A proline near the start of a helix was the most distinctive residue of this site on a bacterial DUF1330 domain-containing protein. Around it lay asparagine and glutamine side chains, a helical glycine and, on a neighbouring helix, a phenylalanine.

Target sequence: MAAYAVAHMRQATMGPQIVEYLHRIDATLEPFGGRFLVHGGDVEVIENDWPGHLIIIEFPDRQHVHGWYNSPAYQAILALRTDNSEADVVFVDGVEHPHKATDVLEQSPDQGSIGR

The starting design was a 93-residue minibinder: NEYFELALRYPRPAGSIAWLYRSPKLKGLVARYKRAEALYASGRYEEAERAFRDLIREGEGLLKRRDLSDEERWFVYVMLITAEIYLERIRER

Predicted starting complex, target first:
């Protein structure tokens, strides 16, 4: 089941270090099957606030996302981004299809309290 | 896959993991990984495959040590996970 690295890039300073990061990141993704689904697209804000950008990278599964993020190659360029931006980054699994919106109601609101 | 399930038994360290890359107990594993990664990046896939298999053997040996912290065990499992991913990628070529 696919997994995603999702970033809300609230601010980035487009200087030499961000440019270097952009030149080097594709090589870090390739061994792990990572591919950009959303990168650099114009954000149209419909409700509330979204300062900045959205980035989504798809991977074959959660194992590949963790492998990529924690690899020596990615860790070598990580600070180029984190020192020059304000971002929130999460990893999240996709869903198996078919999927219904009501499927989330079958998860306990306190998932750790009962079915853990 | 097996290493990923085992890694879930150990907490991922909060914040930067740069200190794990400098750990005296793990430095040999890190060196092997960086070499294997460089071989892969230069297209030397047969050499990279051997290097990743050697890395897995060393990592499995490290996991037998009783003096590794939970964070160090997590790190070793993550390195084994990534080595297996590289090996799978090499087979696809």
């Amino acid at each position: 089941m696919a997994a995603y690295a999702v970033a809300h890039m609230r601010q980035a300073t487009m200087g030499p270090q961000i440019v270097e990061y952009l030149h080097r990141i594709d090589a870090t993704l390739e061994p792990f099957g990572g591919r950009f689904l959303v990168h650099g697209g114009d954000v149209e804000v419909i409700e509330n606030d979204w300062p900045g950008h959205l980035i989504i990278i798809e991977f074959p599964d959660r194992q590949h996302v963790h492998g990529w993020y924690n690899s020596p190659a990615y860790q070598a360029i990580l600070a180029l981004r984190t020192d020059n931006s304000e971002a929130d980054v999460v990893f999240v699994d996709g869903v198996e299809h078919p999927h219904k919106a009501t499927d989330v109601l079958e998860q306990s609101p306190d998932q750790g309290s009962i079915g853990r | 896959n097996e290493y990923f399930e085992l890694a879930l038994r150990y907490p991922r360290p909060a914040g930067s993991i740069a200190w794990l890359y400098r750990s005296p107990k793990l430095k040999g594993l890190v060196a092997r990984y960086k070499r294997a990664e460089a071989l892969y990046a230069s297209g030397r896939y047969e050499e990279a495959e051997r290097a990743f298999r050697d890395l897995i053997r060393e990592g499995e040996g490290l996991l037998k040590r009783r003096d590794l912290s939970d964070e160090e065990r997590w790190f070793v499992y993550v390195m084994l996970i990534t080595a297996e991913i590289y090996l799978e990628r090499i087979r696809e070529r």

Its helix 5 lay across target Phe32, Gly67 and Asn70, helices 2 and 3 met Pro72, and an early loop reached Asn70 and Gln75. Every structure and effect described here was computed, and none was measured. Each variant was made from and compared with the best design up to that point, called the parent sequence.

## Variant 1: Glu37Val

Glu37, in binder helix 3, rested against target Pro72 and Ala73 and hydrogen-bonded to the Ala73 backbone. Valine here was predicted to weaken binding greatly, and the parent was kept. The binder could no longer be placed reliably on the target. A short, branched side chain probably lost both the reach and the polar contact of glutamate.

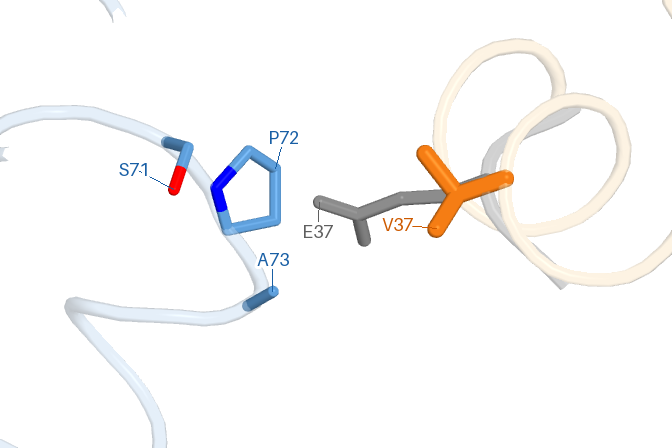
Glu37Val, with the old side chain in gray, the new one in orange, and target Ser71, Pro72 and Ala73 in blue. Each close-up shows one of several predicted models, with close polar atoms joined by dashes; the text goes by what most predictions agree on, which may be fewer bonds.

## Variant 2: Tyr21Leu

In binder helix 2, Tyr21 touched target Pro72 and Gln75 and hydrogen-bonded to the backbone of Asn70. Leucine was predicted to boost binding substantially, and this variant became the parent sequence. Leu21 gave up the hydrogen bond but still met Pro72 and Gln75. A compact aliphatic group may have fitted the proline ring better than the long phenol.

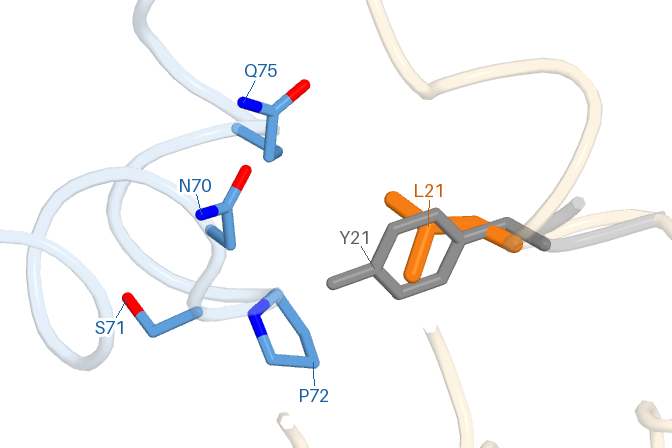
Tyr21Leu beside target Asn70, Ser71, Pro72 and Gln75.

## Variant 3: Ser42Ala

Ser42 of binder helix 3 had no consistent contact with the target. Predicted binding was about the same with alanine, which was not adopted. Ala42 also stayed clear of the interface, so the lost hydroxyl presumably mattered little.

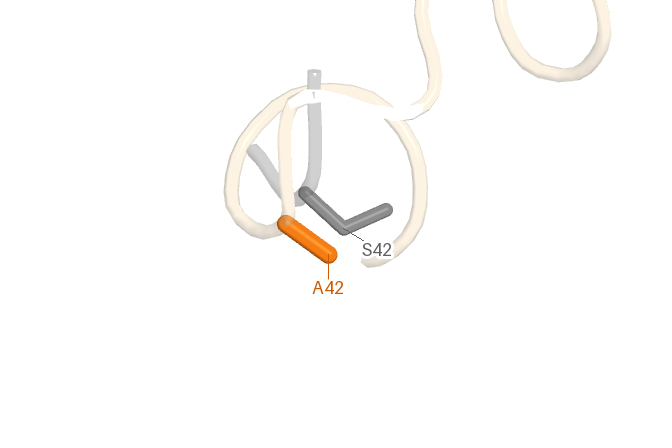
Ser42Ala, with no target residue near enough to draw.

## Variant 4: Thr82Asn

Thr82, in binder helix 5, sat against target Phe32 and Gly67. The predicted effect of asparagine was positive, and it was carried forward with Leu21.

Asn82 retained that packing and added a hydrogen bond to the Gly67 backbone. Glycine leaves its backbone accessible, which probably suited the longer reach of the amide. Nearby, binder Ile81 met target Gln63 and binder Arg89 bonded to the Pro31 backbone, while binder Tyr86 lost touch with Phe32.

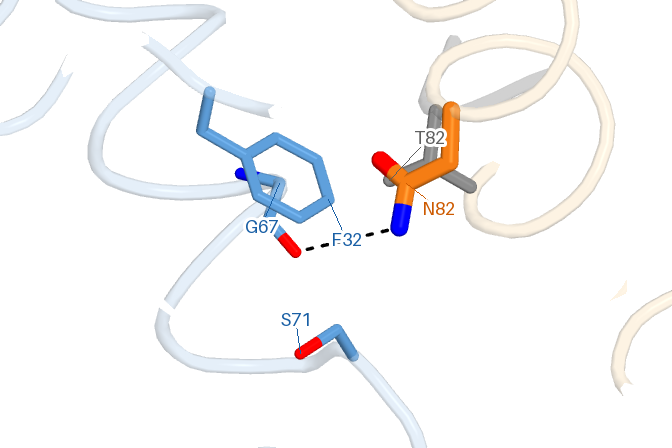
Thr82Asn with target Phe32, Gly67 and Ser71.

## Variant 5: Ser16Ala and Ile85Arg

Binder loop residue Ser16 only grazed target Gln75, whereas Ile85 in helix 5 nestled against target Phe32, Gln63 and His64. By the model, the double mutant was far less likely to bind, and it was discarded. No dependable complex emerged. Forcing a long, charged arginine against Phe32 seemed the likelier cause, although neither mutation was tested alone.

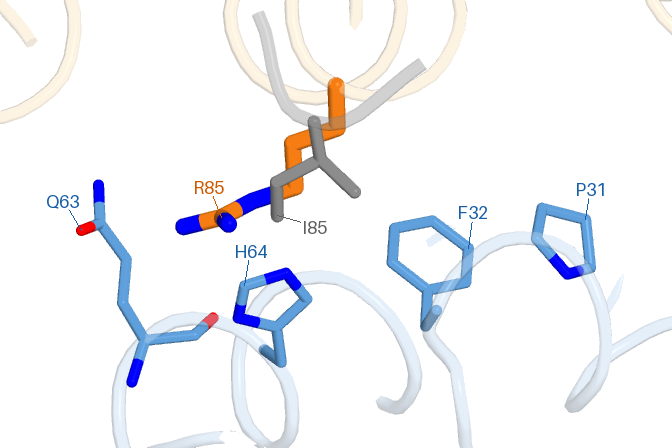
Ile85Arg near target Pro31, Phe32, Gln63 and His64.

## Variant 6: Ala14Lys

Ala14 lay in the binder's early loop without a regular partner on the target. Lysine left predicted binding essentially unchanged, and the parent stood. Lys14 found no partner either, which may explain the tolerance. Elsewhere, binder Glu37 gained contact with target Ala73, and binder Met79 lost contact with Pro72.

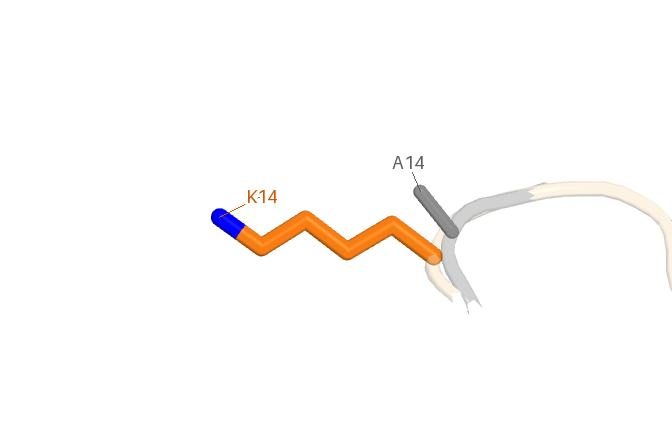
Ala14Lys, too far from the target for any of its residues to appear.

## Variant 7: Ile17Arg and Asn82Thr

Binder loop residue Ile17 leaned on target Asn70 and Gln75, with its backbone hydrogen-bonded to the latter. Binder Asn82 touched Phe32 and bonded to Gly67. Together the mutations were predicted to diminish binding sharply, and neither was retained.

Arg17 reached target Tyr69, hydrogen-bonded to Asn70 and still held Gln75, but Thr82 touched only Phe32. Among other shifts, binder Arg12 lost its bond to Asn70 and approached target Arg62. Repulsion between those like charges and the missing Gly67 bond could both have contributed.

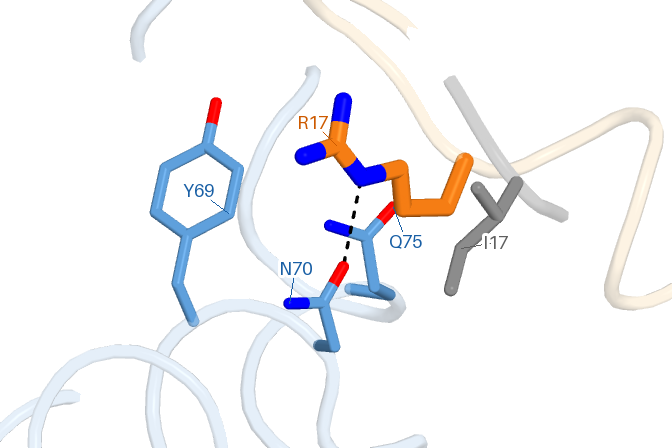
Ile17Arg alongside target Tyr69, Asn70 and Gln75.

## Variant 8: Arg12Tyr and Asn82Tyr

Arg12, in the binder loop, lay against target Tyr69 and hydrogen-bonded to Asn70, while binder Asn82 occupied the space by Phe32 and Gly67. The paired tyrosines had a strongly negative predicted effect and were dropped. The model settled on no trustworthy arrangement. A ring may have been too bulky beside Gly67, but removing Arg12 could also have been responsible.

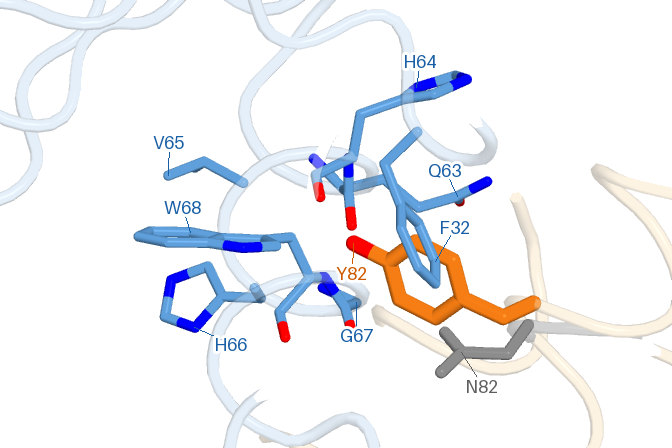
Asn82Tyr, overlaid on the parent's pose, with target Phe32 and Gln63 through Trp68.

## Variant 9: Leu21Tyr

This mutation returned tyrosine to binder helix 2, where Leu21 rested on target Pro72. It was predicted to weaken binding, so leucine stayed. Tyr21 touched Pro72 and regained its bond to the Asn70 backbone, but binder Ile17 lost its bond to Gln75, and binder Met79 and Ile81 parted from Pro72 and Gln63. The larger ring apparently made its hydrogen bond at the expense of the surrounding fit.

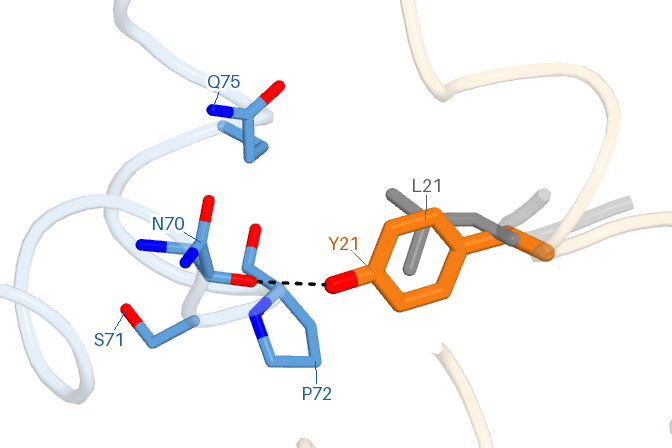
Leu21Tyr facing target Asn70, Ser71, Pro72 and Gln75.

## Variant 10: Phe4His and Tyr86Met

Phe4 in binder helix 1 contacted target Gln63 and His66, and Tyr86 in helix 5 contacted target Pro31. By the model, the variant was about as likely to bind as the parent, which remained in place. His4 merely brushed Gln63, while Met86 maintained the Pro31 contact. With a few contacts exchanged elsewhere, the result suggested that neither original ring was essential.

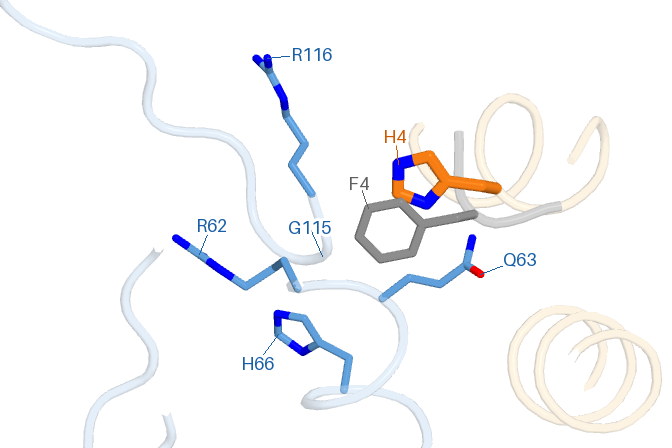
Phe4His with target Arg62, Gln63, His66, Gly115 and Arg116.

## Variant 11: Arg12Glu and Leu21Ile

In the parent, binder Arg12 engaged target Tyr69 and Asn70, and binder Leu21 covered Pro72. This pair of mutations was predicted to diminish binding severely and was set aside. The binder's placement became too uncertain to assign contacts. Charge reversal in the loop, a beta-branched residue in helix 2, or both might have disturbed the fit.

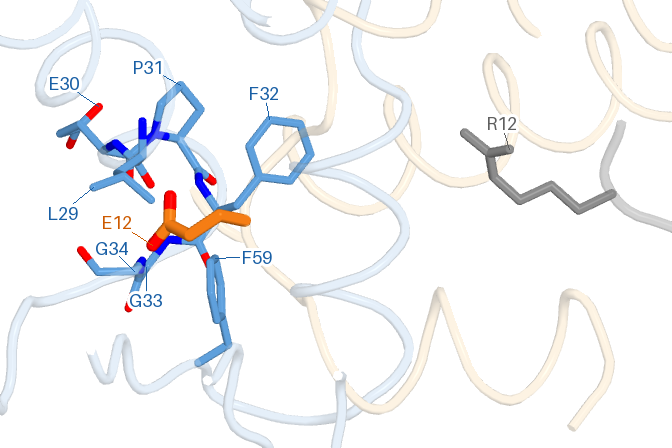
Arg12Glu, superimposed on the parent's pose, with target Leu29 through Gly34 and Phe59.

## Variant 12: Ile85Val

Ile85 of binder helix 5 fitted against target Phe32, Gln63 and His64. Shortening it to valine had a negative predicted effect, so isoleucine was kept. Val85 still met Phe32 and His64 but fell short of Gln63, and binder Arg89 lost its bond to the Pro31 backbone. Isoleucine's extra carbon probably helped fill this patch.

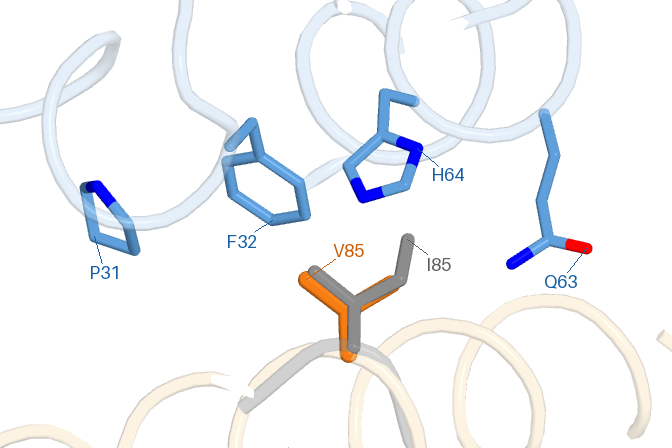
Ile85Val next to target Pro31, Phe32, Gln63 and His64.

## Variant 13: Ala18Gln

Ala18, in binder helix 2, made only glancing contact with target Gln75. The predicted effect of glutamine was neutral, and the parent was unchanged. Gln18 formed a hydrogen bond to the Gln75 backbone, while binder Ile81 lost contact with Gln63. The new bond may have done little more than replace one to water.

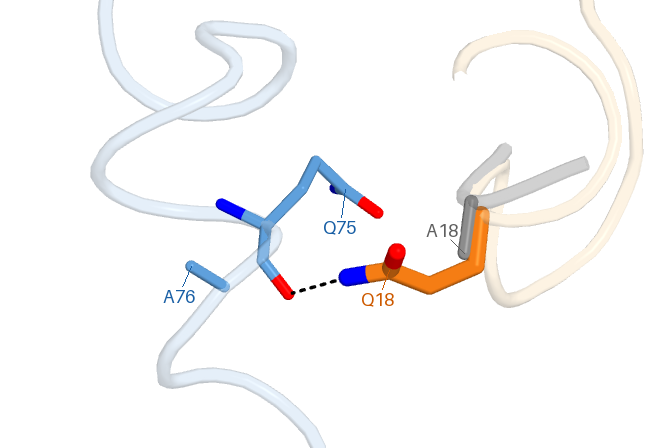
Ala18Gln beside target Gln75 and Ala76.

## Variant 14: Arg12Asp

Binder Arg12, which touched target Tyr69 and bonded to Asn70, was here mutated alone. Aspartate made the design much less likely to bind, by the model, and was rejected. No convincing bound structure was found, as with the earlier variants lacking Arg12. The position seemed to need arginine's length, its positive charge, or both.

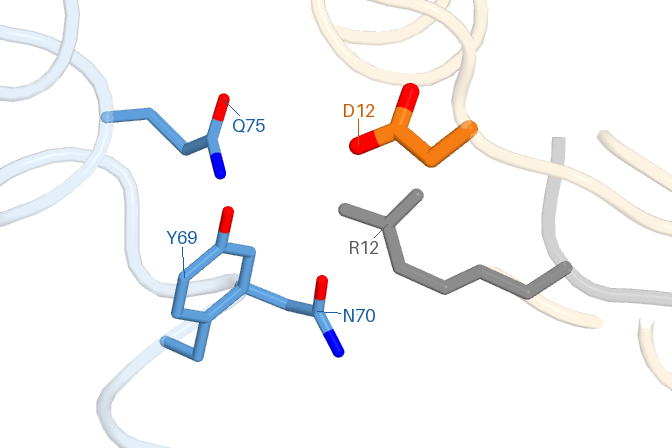
Arg12Asp, placed on the parent's pose, with target Tyr69, Asn70 and Gln75.

## Variant 15: Ile17Thr and Arg89Ala

Binder Ile17 lay over target Asn70 and Gln75. Arg89, in binder helix 5, formed a salt bridge with target Glu30, touched Pro31 and hydrogen-bonded to the backbone of both. The combination was predicted to weaken binding and was not taken forward.

Thr17 hydrogen-bonded to Gln75 but lacked isoleucine's packing, and Ala89 scarcely reached Pro31. Binder Met79 and Ile81 also lost contacts. This variant alone could not show which mutation mattered.

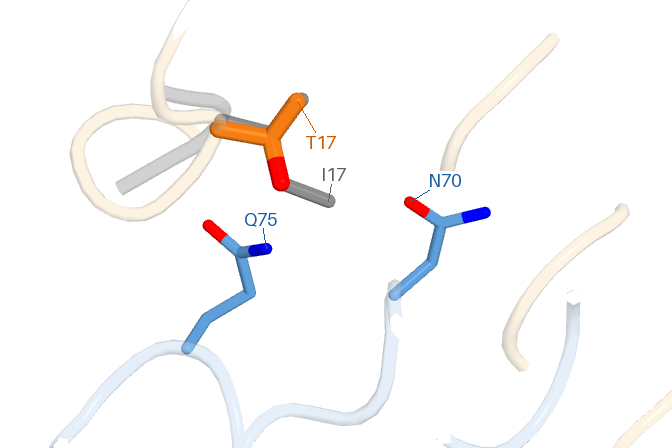
Ile17Thr with target Asn70 and Gln75.

## Variant 16: Arg89Val

Valine replaced binder Arg89, the partner of target Glu30 and Pro31. Predicted binding hardly changed, and the parent kept its arginine. Val89 only skimmed Pro31, with no salt bridge or hydrogen bonds. Those polar contacts probably contributed little overall, as is common where water competes at the edge of an interface.

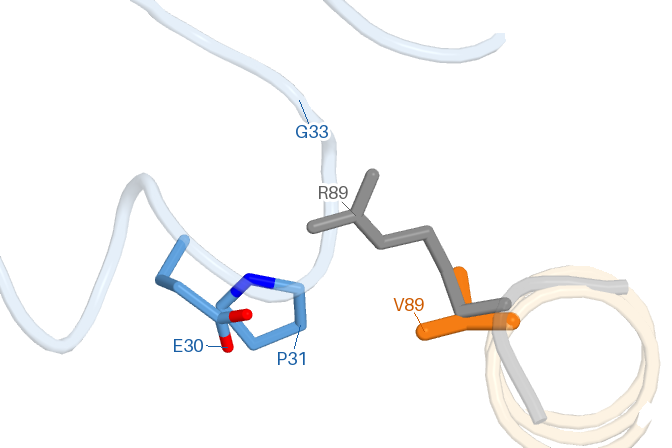
Arg89Val near target Glu30, Pro31 and Gly33.

## Variant 17: Ile17Thr

Binder Ile17, resting on target Asn70 and Gln75, was changed with Arg89 left intact. This mutation was predicted to diminish binding, and isoleucine remained. Thr17 kept the backbone bond to Gln75 and added a side-chain bond, but the packing disappeared, as did binder Ile81's contact with Gln63. Nonpolar bulk appeared more valuable here than another hydrogen bond, which could also account for variant 15.

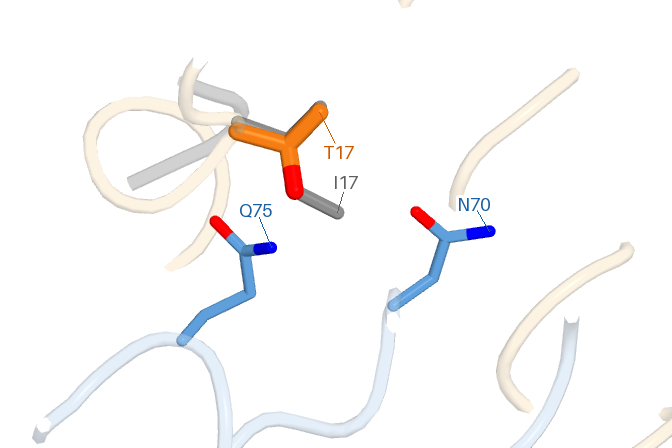
Ile17Thr as a single mutation, beside target Asn70 and Gln75.

## Variant 18: Glu46Ala and Val78Ile

Glu46 in binder helix 4 had no lasting target contact, and Val78 in helix 5 just reached target Asn70. The two mutations were predicted to strengthen binding, and both entered the parent sequence.

Ala46 remained off the interface, while Ile78 lightly touched target His66, Gly67 and Asn70. Binder Arg12 gained packing against His66 and lost its Asn70 bond, and binder Ile81 left Gln63. Better filling by Ile78 was plausible, but such faint contacts did not clearly explain the gain, and neither mutation was isolated.

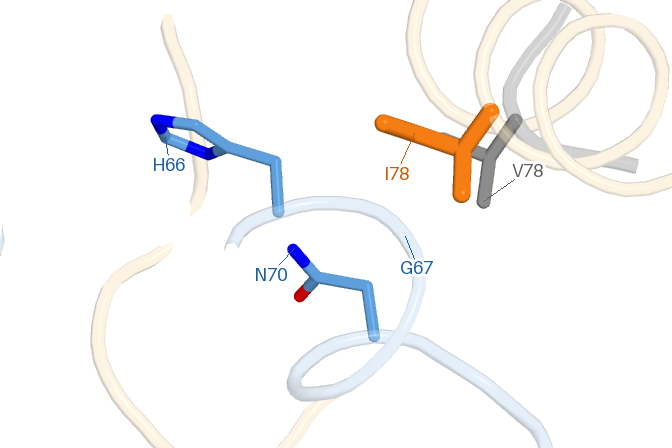
Val78Ile opposite target His66, Gly67 and Asn70.

## Variant 19: Lys34Val

Lys34, in binder helix 3, lay against target Pro72. Valine made no appreciable difference to predicted binding and was not adopted. Val34 touched the same proline, suggesting that the contact relied on side-chain carbons more than on charge.

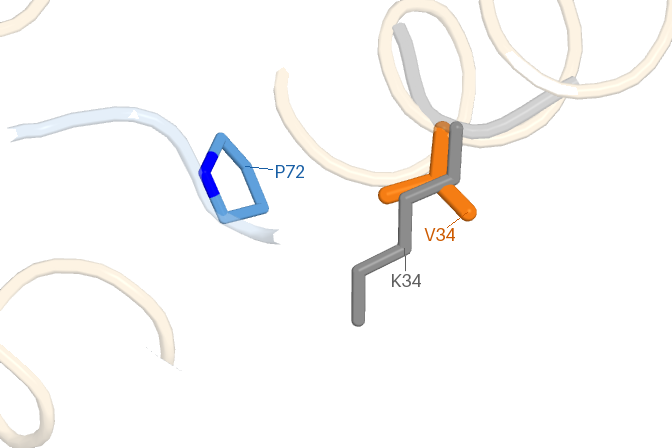
Lys34Val against target Pro72.

## The resulting design

The best design overall was variant 18, which carried Tyr21Leu, Glu46Ala, Val78Ile and Thr82Asn. By the model, it was far more likely to bind than the starting design, and its interface was predicted with confidence.

Final sequence: NEYFELALRYPRPAGSIAWLLRSPKLKGLVARYKRAEALYASGRYAEAERAFRDLIREGEGLLKRRDLSDEERWFVYIMLINAEIYLERIRER

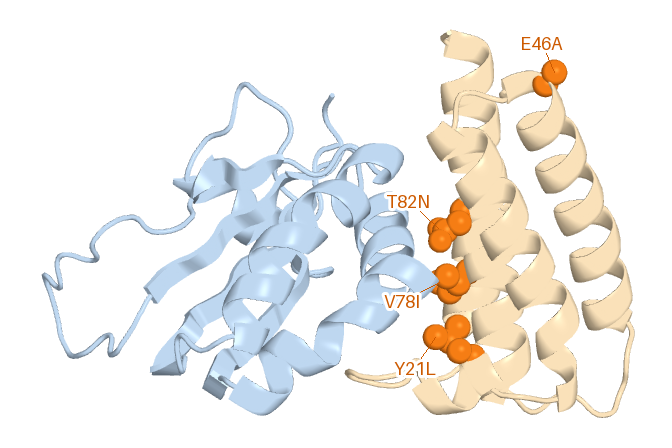
The final complex, with the target in pale blue, the binder in pale orange and the side chains that differ from the start as orange spheres.

## What the predictions favored

The predictions favored close packing along the target surface from Phe32 and Gly67 to Pro72 and Gln75, mostly by medium-sized aliphatic side chains. On the binder, that meant leucine rather than tyrosine at position 21 against target Pro72, isoleucine rather than threonine at 17 over Asn70 and Gln75, and isoleucine rather than valine at 85 against Phe32 and His64. Binder Ile78 and Ala46 were favored as a pair.

Among the binder's polar residues, the model preferred a small amide at 82 that could reach the target's Gly67 backbone, and arginine at 12, although its bond to Asn70 was dispensable. Glutamate at 37 was strongly preferred to valine in the starting design, even though it made no steady contact in the final one. Binder positions 4, 14, 18, 34, 42, 86 and 89 each tolerated a substitution.

The changes to avoid, by these predictions, were an acidic residue at 12, valine at 37, and smaller side chains at 17 or 85. Arginine at 17 or 85 and tyrosine at 82 were also suspect, though seen only in double mutants. An added hydrogen bond was no guarantee of a predicted gain: it accompanied one at position 82, where the residue's packing was preserved, but not at 17, 18 or 21.